The target, a bacterial GIY-YIG domain-containing protein: MTQDRKAAIAAYKERKATPGIYLIRCTASGEAWVGSAPDLATIQNRHWFSLRQGGHTQPSLQKAWARHGEATFRFEIVETFAEPDSAPASHSALRDRVRHWADQHGAKPI

The starting design, a minibinder of 65 residues: SKKEEKMLEEGDEIASALPEEKANEAFEEYELIVQGWVRNGIPLTEKTQRNAKKELREKVKKLNQ

The predicted pose of the binder on its target:
């Protein structure tokens, strides 16, 4: 493995994760989905990879992707938990926060 | 983890078919796939690993033209 690629892996391992809430939007249909992630910087790639492979677990999102194609999809961050202590304290509190944003955008939770 | 390290080493081997600058470009995309699973607590299944390497090989082929 070259020095450039070793340095890239090391930088990734040292990067501080920023948790938060994101929105995926289909510009062709107006559909939207809201989820939360421990690491907002990488969650889009996880979703896009699953969607390209046809293996995404959210059925309406996978269906819209298959129908309208990758070019019609956008990823937006709607809230960051700037410090780990500012994140919701429980799974239910986080779920309520996701539902709040989903309602604001007429979106489905992921 | 040992799965993550093995995947990154395999990806490096595949990308090394390209000149260094193009190899780094292709590897960056592959690394982001691996990060998307690991940093968000999602298990790397054998299917995910195969598909990630398949996409990398396709990227290498495209950049080699």
């Amino acid at each position: 493995m070259t020095q450039d690629r070793k340095a890239a892996i090391a930088a990734y391992k040292e990067r501080k994760a920023t948790p938060g809430i994101y929105l995926i939007r289909c510009t062709a249909s107006g559909e939207a989905w809201v989820g939360s992630a421990p690491d907002l910087a990488t969650i889009q790639n996880r979703h896009w990879f699953s969607l390209r492979q046809g293996g995404h677990t959210q059925p309406s999102l996978q269906k819209a992707w298959a129908r309208h194609g990758e070019a019609t999809f956008r990823f937006e961050i709607v809230e960051t938990f700037a410090e780990p202590d500012s994140a919701p304290a429980s799974h239910s509190a986080l779920r309520d926060r996701v539902r709040h944003w989903a309602d604001q955008h007429g979106a489905k939770p992921i | 983890s040992k799965k993550e390290e093995k995947m990154l080493e395999e990806g490096d081997e595949i990308a090394s078919a390209l000149p260094e600058e193009k190899a780094n470009e292709a590897f960056e995309e592959y690394e982001l796939i691996v990060q998307g699973w690991v940093r968000n607590g999602i298990p790397l299944t054998e299917k995910t690993q195969r598909n990630a390497k398949k996409e990398l090989r396709e990227k290498v082929k495209k950049l080699n033209q």

The site was mostly helical and ran from the target's N-terminus (M1, T2, D4, R5, I9 and Y12), past loop residues R15, D39 and T42, to a helix bearing R46, F49 and Q53. The binder laid its second helix across this surface, with its first helix near the target's N-terminus and its third against target F49 and Q53. Binding was never measured, and every structure and effect described here came from a model that predicts structures.

The first mutant carried R39E, in the binder's second helix. The arginine had formed a salt bridge with target D39, rested against target Y12 and hydrogen bonded to the backbone of target Y12 and R15, although it also lay near the positive charge of R15. Predicted binding was weaker, and the starting design remained the current lead. The model could not place the mutant reliably, so its contacts were unknown. A glutamate would probably be repelled by target D39, and it has no hydrogen to donate to a backbone carbonyl.

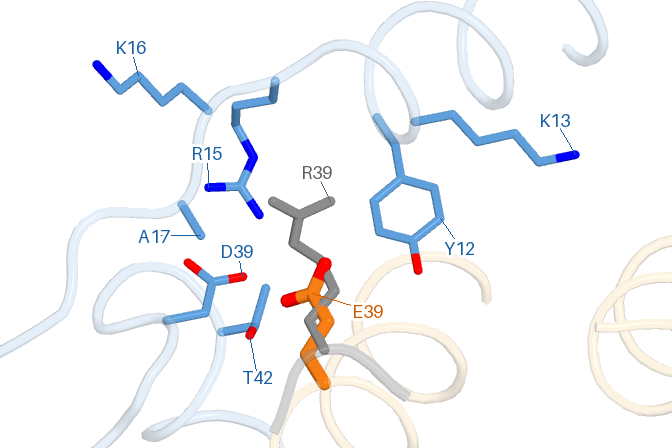
R39E laid onto the earlier design's pose, with the old side chain in gray, the new one in orange and target residues, including Y12, R15 and D39, in blue. Only one of the repeated predictions is pictured each time, with dashes for its possible hydrogen bonds; some don't hold up in repeat predictions, and the text doesn't count them.

The next mutant combined E9Y with R39I. Binder E9, in the first helix, had only grazed target M1, while binder R39 had engaged target Y12, R15 and D39. The pair was expected to hurt and was not kept. No dependable binding arrangement emerged. Isoleucine can supply neither the charge nor the hydrogen bonds of arginine, which made it a plausible cause, but its effect could not be separated from that of E9Y.

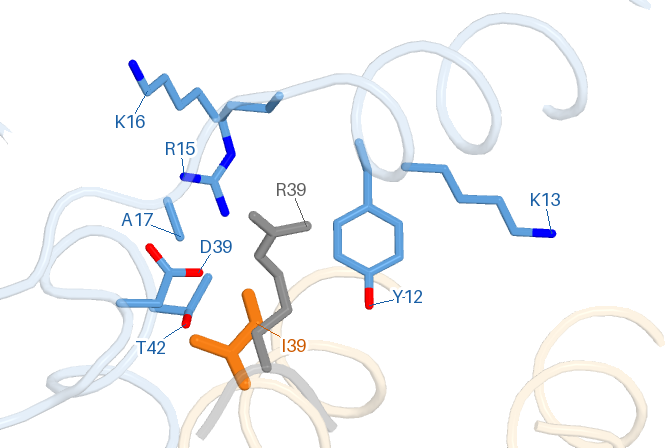
R39I laid onto the earlier design's pose, beside target Y12, R15 and D39.

E31Y changed a glutamate in the middle of the binder's second helix that had leaned against target I9. The modelled interface improved, and this mutant became the current lead. The tyrosine retained target I9 and also reached target Y12. Elsewhere, binder F27 picked up target M1, while binder L8 lost its packing against target I9 and binder L32 against target N45. An aromatic ring probably suited the nonpolar surfaces of target I9 and Y12 better than a carboxylate, which is costly to remove from water.

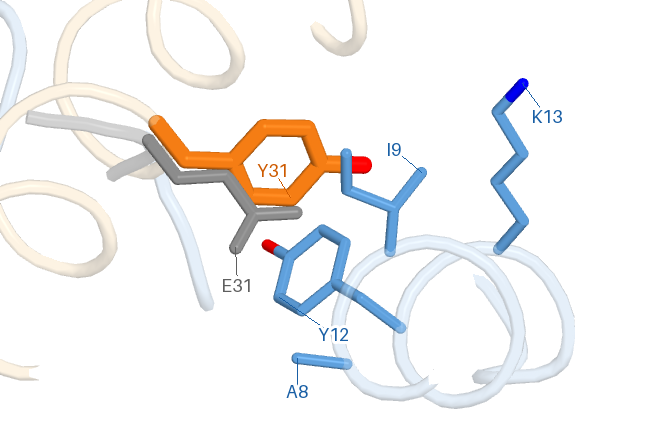
E31Y with target A8, I9, Y12 and K13.

R39Q put a neutral amide at binder position 39, where the arginine of the current lead touched target Y12, hydrogen bonded to the backbone of target R15 and paired with target D39. The substitution was predicted to destabilize the complex severely and was dropped. The mutant's position on the target was uncertain. Glutamine can still donate hydrogen bonds, so the result suggested that polarity alone could not replace arginine's reach and positive charge.

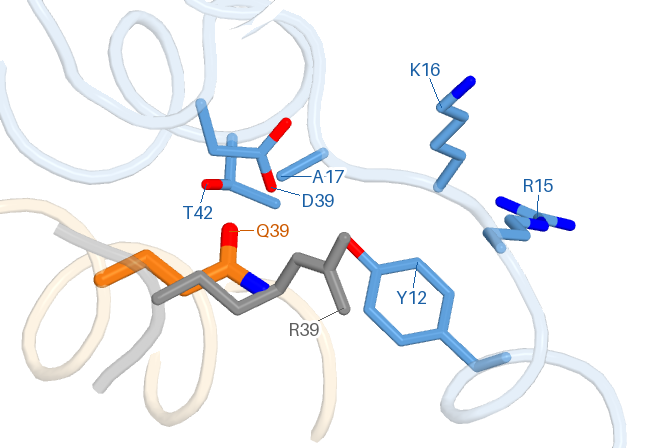
R39Q superimposed on the earlier design's pose, near target Y12, R15, D39 and T42.

R39Y exchanged the same arginine, with its links to target Y12, R15 and D39, for an aromatic residue. This mutant was expected to be a much weaker binder, and the current lead stood. There was no trustworthy model of its contacts. Tyrosine offers size, but its rigid, uncharged ring was presumably a poor match for a site presenting an aspartate and backbone carbonyls.

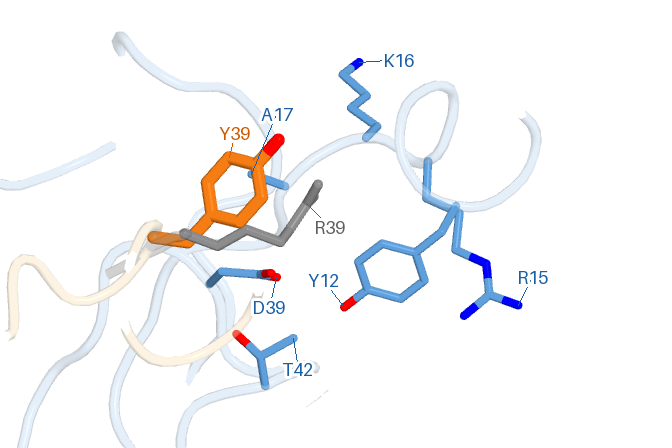
R39Y laid onto the earlier design's pose, with target Y12, R15, D39 and T42.

G36Q added a side chain in the binder's second helix, where glycine had made only glancing contact with target T42 and R46. Predicted binding was far weaker, so the glycine stayed. The model did not settle on a bound arrangement. The likely explanation was crowding: a glycine facing the target can matter by letting the helix approach closely, even when it touches very little itself.

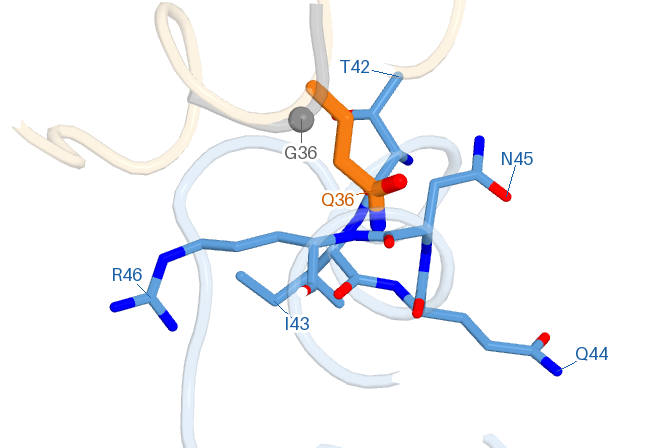
G36Q overlaid on the earlier design's pose, alongside target T42, I43, N45 and R46.

L8V and N51D were made together. Binder L8, in the first helix, had brushed target M1 and I9, and binder N51, in the third, had sat against target F49 and Q53. The pair was predicted to stabilize the complex, and both substitutions entered the current lead. V8 packed against target M1, and D51 kept the partners of the asparagine. Binder D12 lost its hydrogen bond to the backbone of target M1, and binder F27 lost contact with that residue. The added negative charge may have suited a target helix carrying R46 and R52, but the contacts gave no clear explanation, and neither substitution could be credited alone.

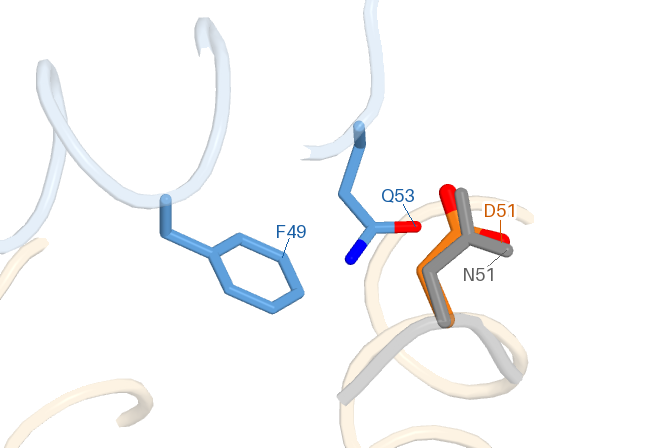
N51D with target F49 and Q53.

R39N shortened the binder side chain that, in this lead, formed a salt bridge with target D39 and hydrogen bonded to the backbone of target Y12 and R15. The modelled interface deteriorated, and the arginine was retained. Asparagine still touched target D39 and hydrogen bonded to it, but the salt bridge and the backbone bonds were gone. Binder L32 regained target N45, while binder N40 no longer packed against target D39. A short, neutral side chain apparently could do only part of the arginine's job.

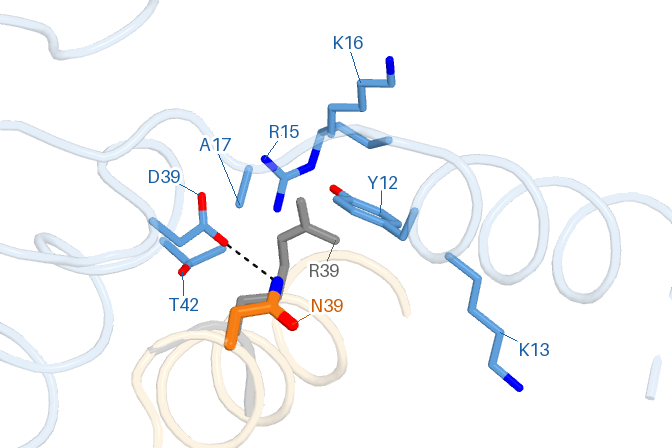
R39N among target Y12, R15, D39 and T42.

E4K reversed a charge near the start of the binder's first helix, where the glutamate had been in marginal contact with target K13. It was expected to hurt considerably and was not carried forward. The mutant could not be positioned with confidence. Repulsion from target K13, or a disturbed charge balance within the binder's own helix, might have contributed, but so slight a contact did not explain so large an effect.

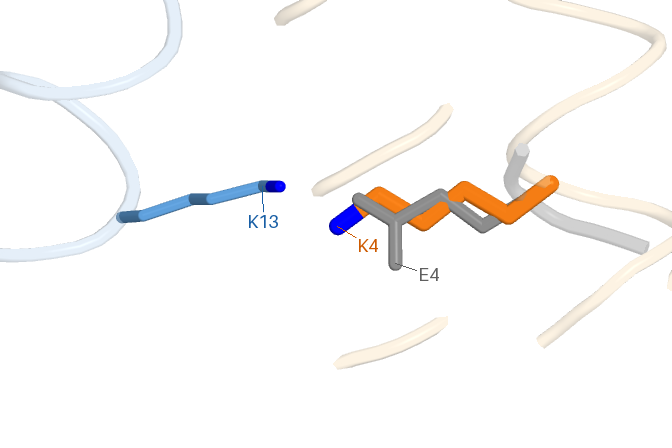
E4K and target K13.

E28N removed a charge from the binder's second helix, at a residue that had just skimmed target Y12. Predicted binding was essentially unchanged, and the current lead kept its glutamate. The asparagine made a similarly faint contact with target A8, which suggested a position on the margin of the interface.

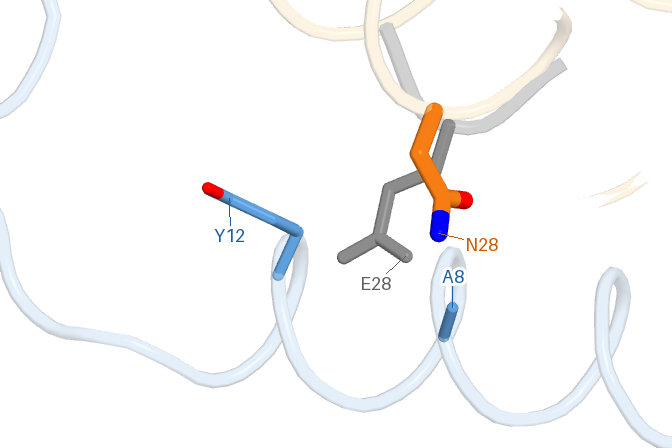
E28N with target A8 and Y12.

D51S placed a smaller, neutral residue in the binder's third helix, where the aspartate had lain against target F49 and Q53. The mutant was expected to be a weaker binder and was set aside. Serine still met target F49 but no longer reached target Q53. Since asparagine and aspartate had each touched both, side-chain length probably mattered here, although the loss of charge could also have played a part.

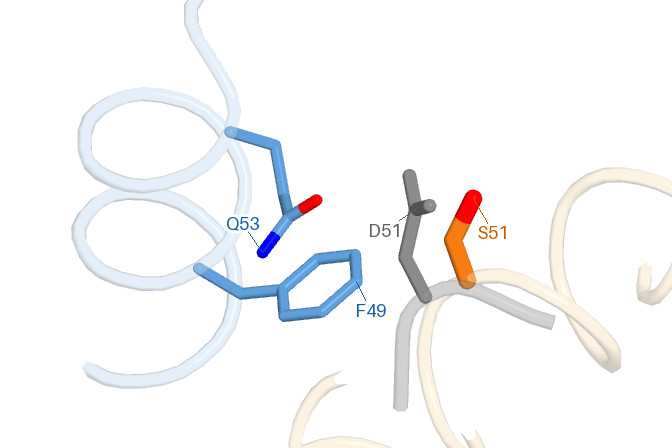
D51S beside target F49 and Q53.

N40F introduced a large ring at the end of the binder's second helix. The asparagine had nestled among target P38, D39 and I43, hydrogen bonding to target T42 and the backbone of target D39. The modelled interface deteriorated sharply, and the substitution was rejected. No reliable placement was found for the mutant. A phenylalanine side chain cannot make those hydrogen bonds, and it was probably too bulky to fit against this target loop.

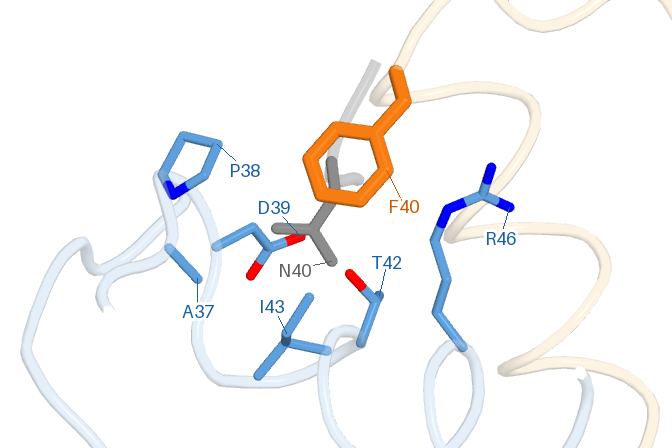
N40F laid onto the earlier design's pose, among target P38, D39, T42, I43 and R46.

I42E altered the loop between the binder's second and third helices, where the isoleucine had rested on target R46. It was expected to help, and the mutant became the current lead. The glutamate formed a salt bridge with target R46, and binder A52 gained contact with target F49. The charge pairing may have contributed, but so may the simple removal of a bulky, branched hydrophobic residue from the loop.

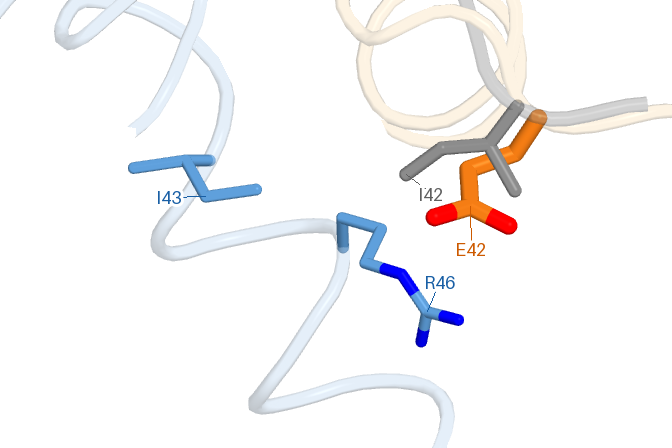
I42E with target I43 and R46.

E28D kept the charge at binder position 28 but shortened a side chain that had no consistent target contact in this lead. The modelled interface was about as good as before, and the substitution was not adopted. The aspartate came only lightly against target A8. Together with E28N, this implied that neither length nor charge mattered much here, at least among these polar residues.

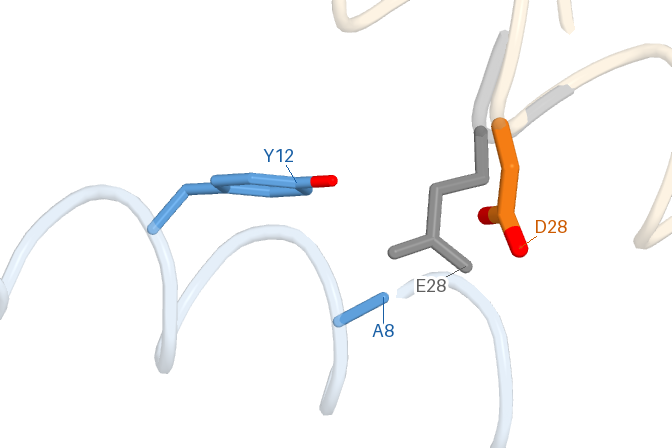
E28D near target A8 and Y12.

W37F reduced the size of an aromatic residue in the binder's second helix that had packed against target R46 and F49. Predicted binding was stronger, and the phenylalanine joined the current lead. It touched the same target residues, so the contacts alone did not account for the gain. The smaller ring may have fitted more comfortably while still covering target F49 and the nonpolar stem of target R46.

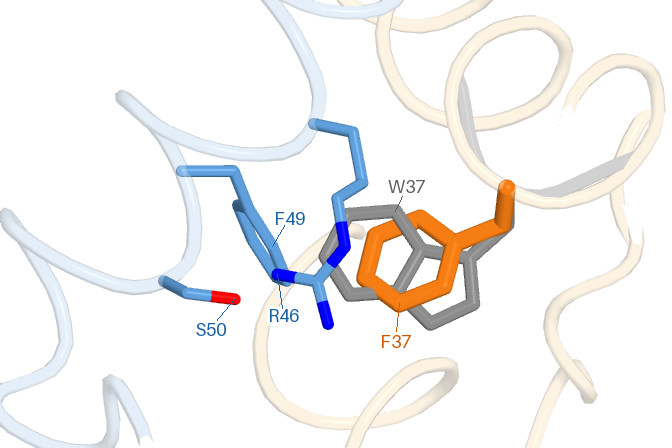
W37F with target R46, F49 and S50.

E42A cut the binder's loop residue down to a methyl group, where the glutamate had lain along target R46 and formed a salt bridge with it. The substitution was predicted to stabilize the complex and was carried forward. Alanine still touched target R46. In addition, the backbone of binder N40 now hydrogen bonded to target R46, and N40 gained packing against target D39. The salt bridge was evidently dispensable. The order of alanine over glutamate over isoleucine suggested that a small, unbranched residue let the loop and target R46 settle together more easily.

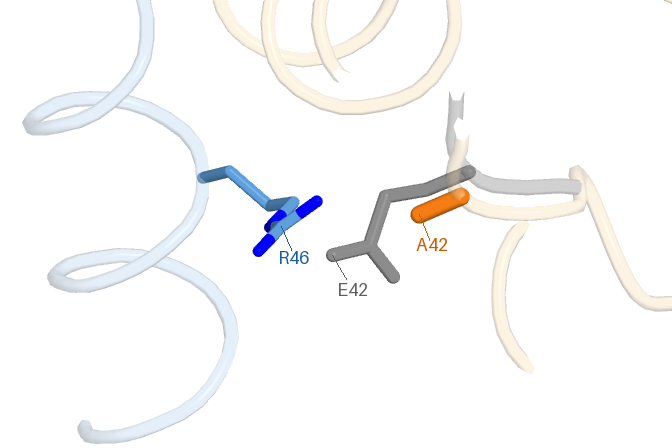
E42A beside target R46.

N40D gave binder position 40 a negative charge with little change in shape. The asparagine had touched target P38, D39 and I43 and hydrogen bonded to target T42 and the backbone of target D39, while its own backbone bonded to target R46. This mutant was expected to be a weaker binder and was not kept. The aspartate packed against target I43 and R46 and formed a salt bridge with R46, but it gave up the hydrogen bonds and the contacts with target P38 and D39. Binder R39 also lost its bond to the backbone of target R15, and binder E55 its packing against target R52. The target loop probably needed the amide's hydrogen-bond donor, and a carboxylate may have been pushed away by target D39.

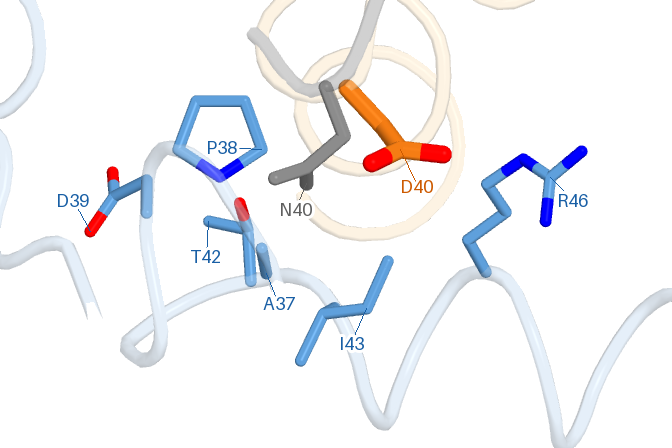
N40D among target P38, D39, T42, I43 and R46.

The best design overall was the lead produced by E42A. It differed from the start by L8V, E31Y, W37F, I42A and N51D, its predicted binding was far stronger, and its interface was modelled with confidence.

Its sequence: SKKEEKMVEEGDEIASALPEEKANEAFEEYYLIVQGFVRNGAPLTEKTQRDAKKELREKVKKLNQ

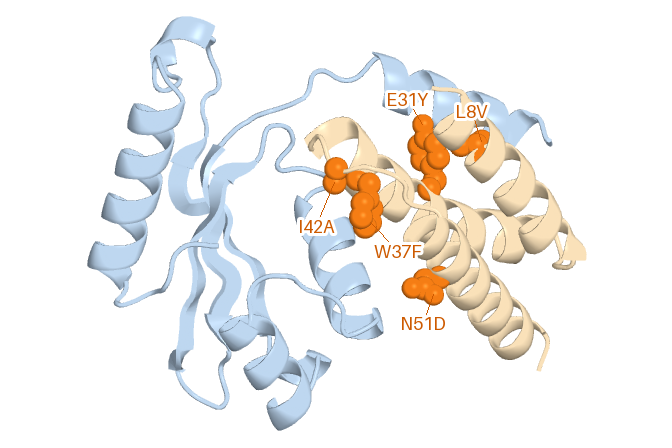
The whole final complex, with the target in pale blue, the binder in pale orange and the side chains that differ from the start as orange spheres.

For a binder to this target, the predictions favored a precise polar anchor at the end of the second helix. Binder R39 paired with target D39 and reached the backbone of target R15, and every mutant lacking it fared worse. Binder N40 supplied a compact, neutral amide for target T42 and the D39 backbone, and neither an acid nor a ring could replace it. Nearby, the predictions favored small residues, with glycine at binder position 36 and alanine at 42.

Aromatic packing flanked that anchor in the preferred model: tyrosine at binder position 31 against target I9 and Y12, and phenylalanine rather than tryptophan at 37 against target R46 and F49. Binder I33, D51, A52 and E55 also surrounded target F49, with aspartate preferred to serine at 51. At the other end, binder D12, S16, E20, N24 and F27 gathered around target R5, though no substitution tested that group. Binder position 28 tolerated the polar changes tried. The predictions argued against lysine at binder position 4, added bulk at 36 or 40, and counting on a salt bridge to target R46, since at both 40 and 42 a suitable neutral residue did better than the acid that formed one.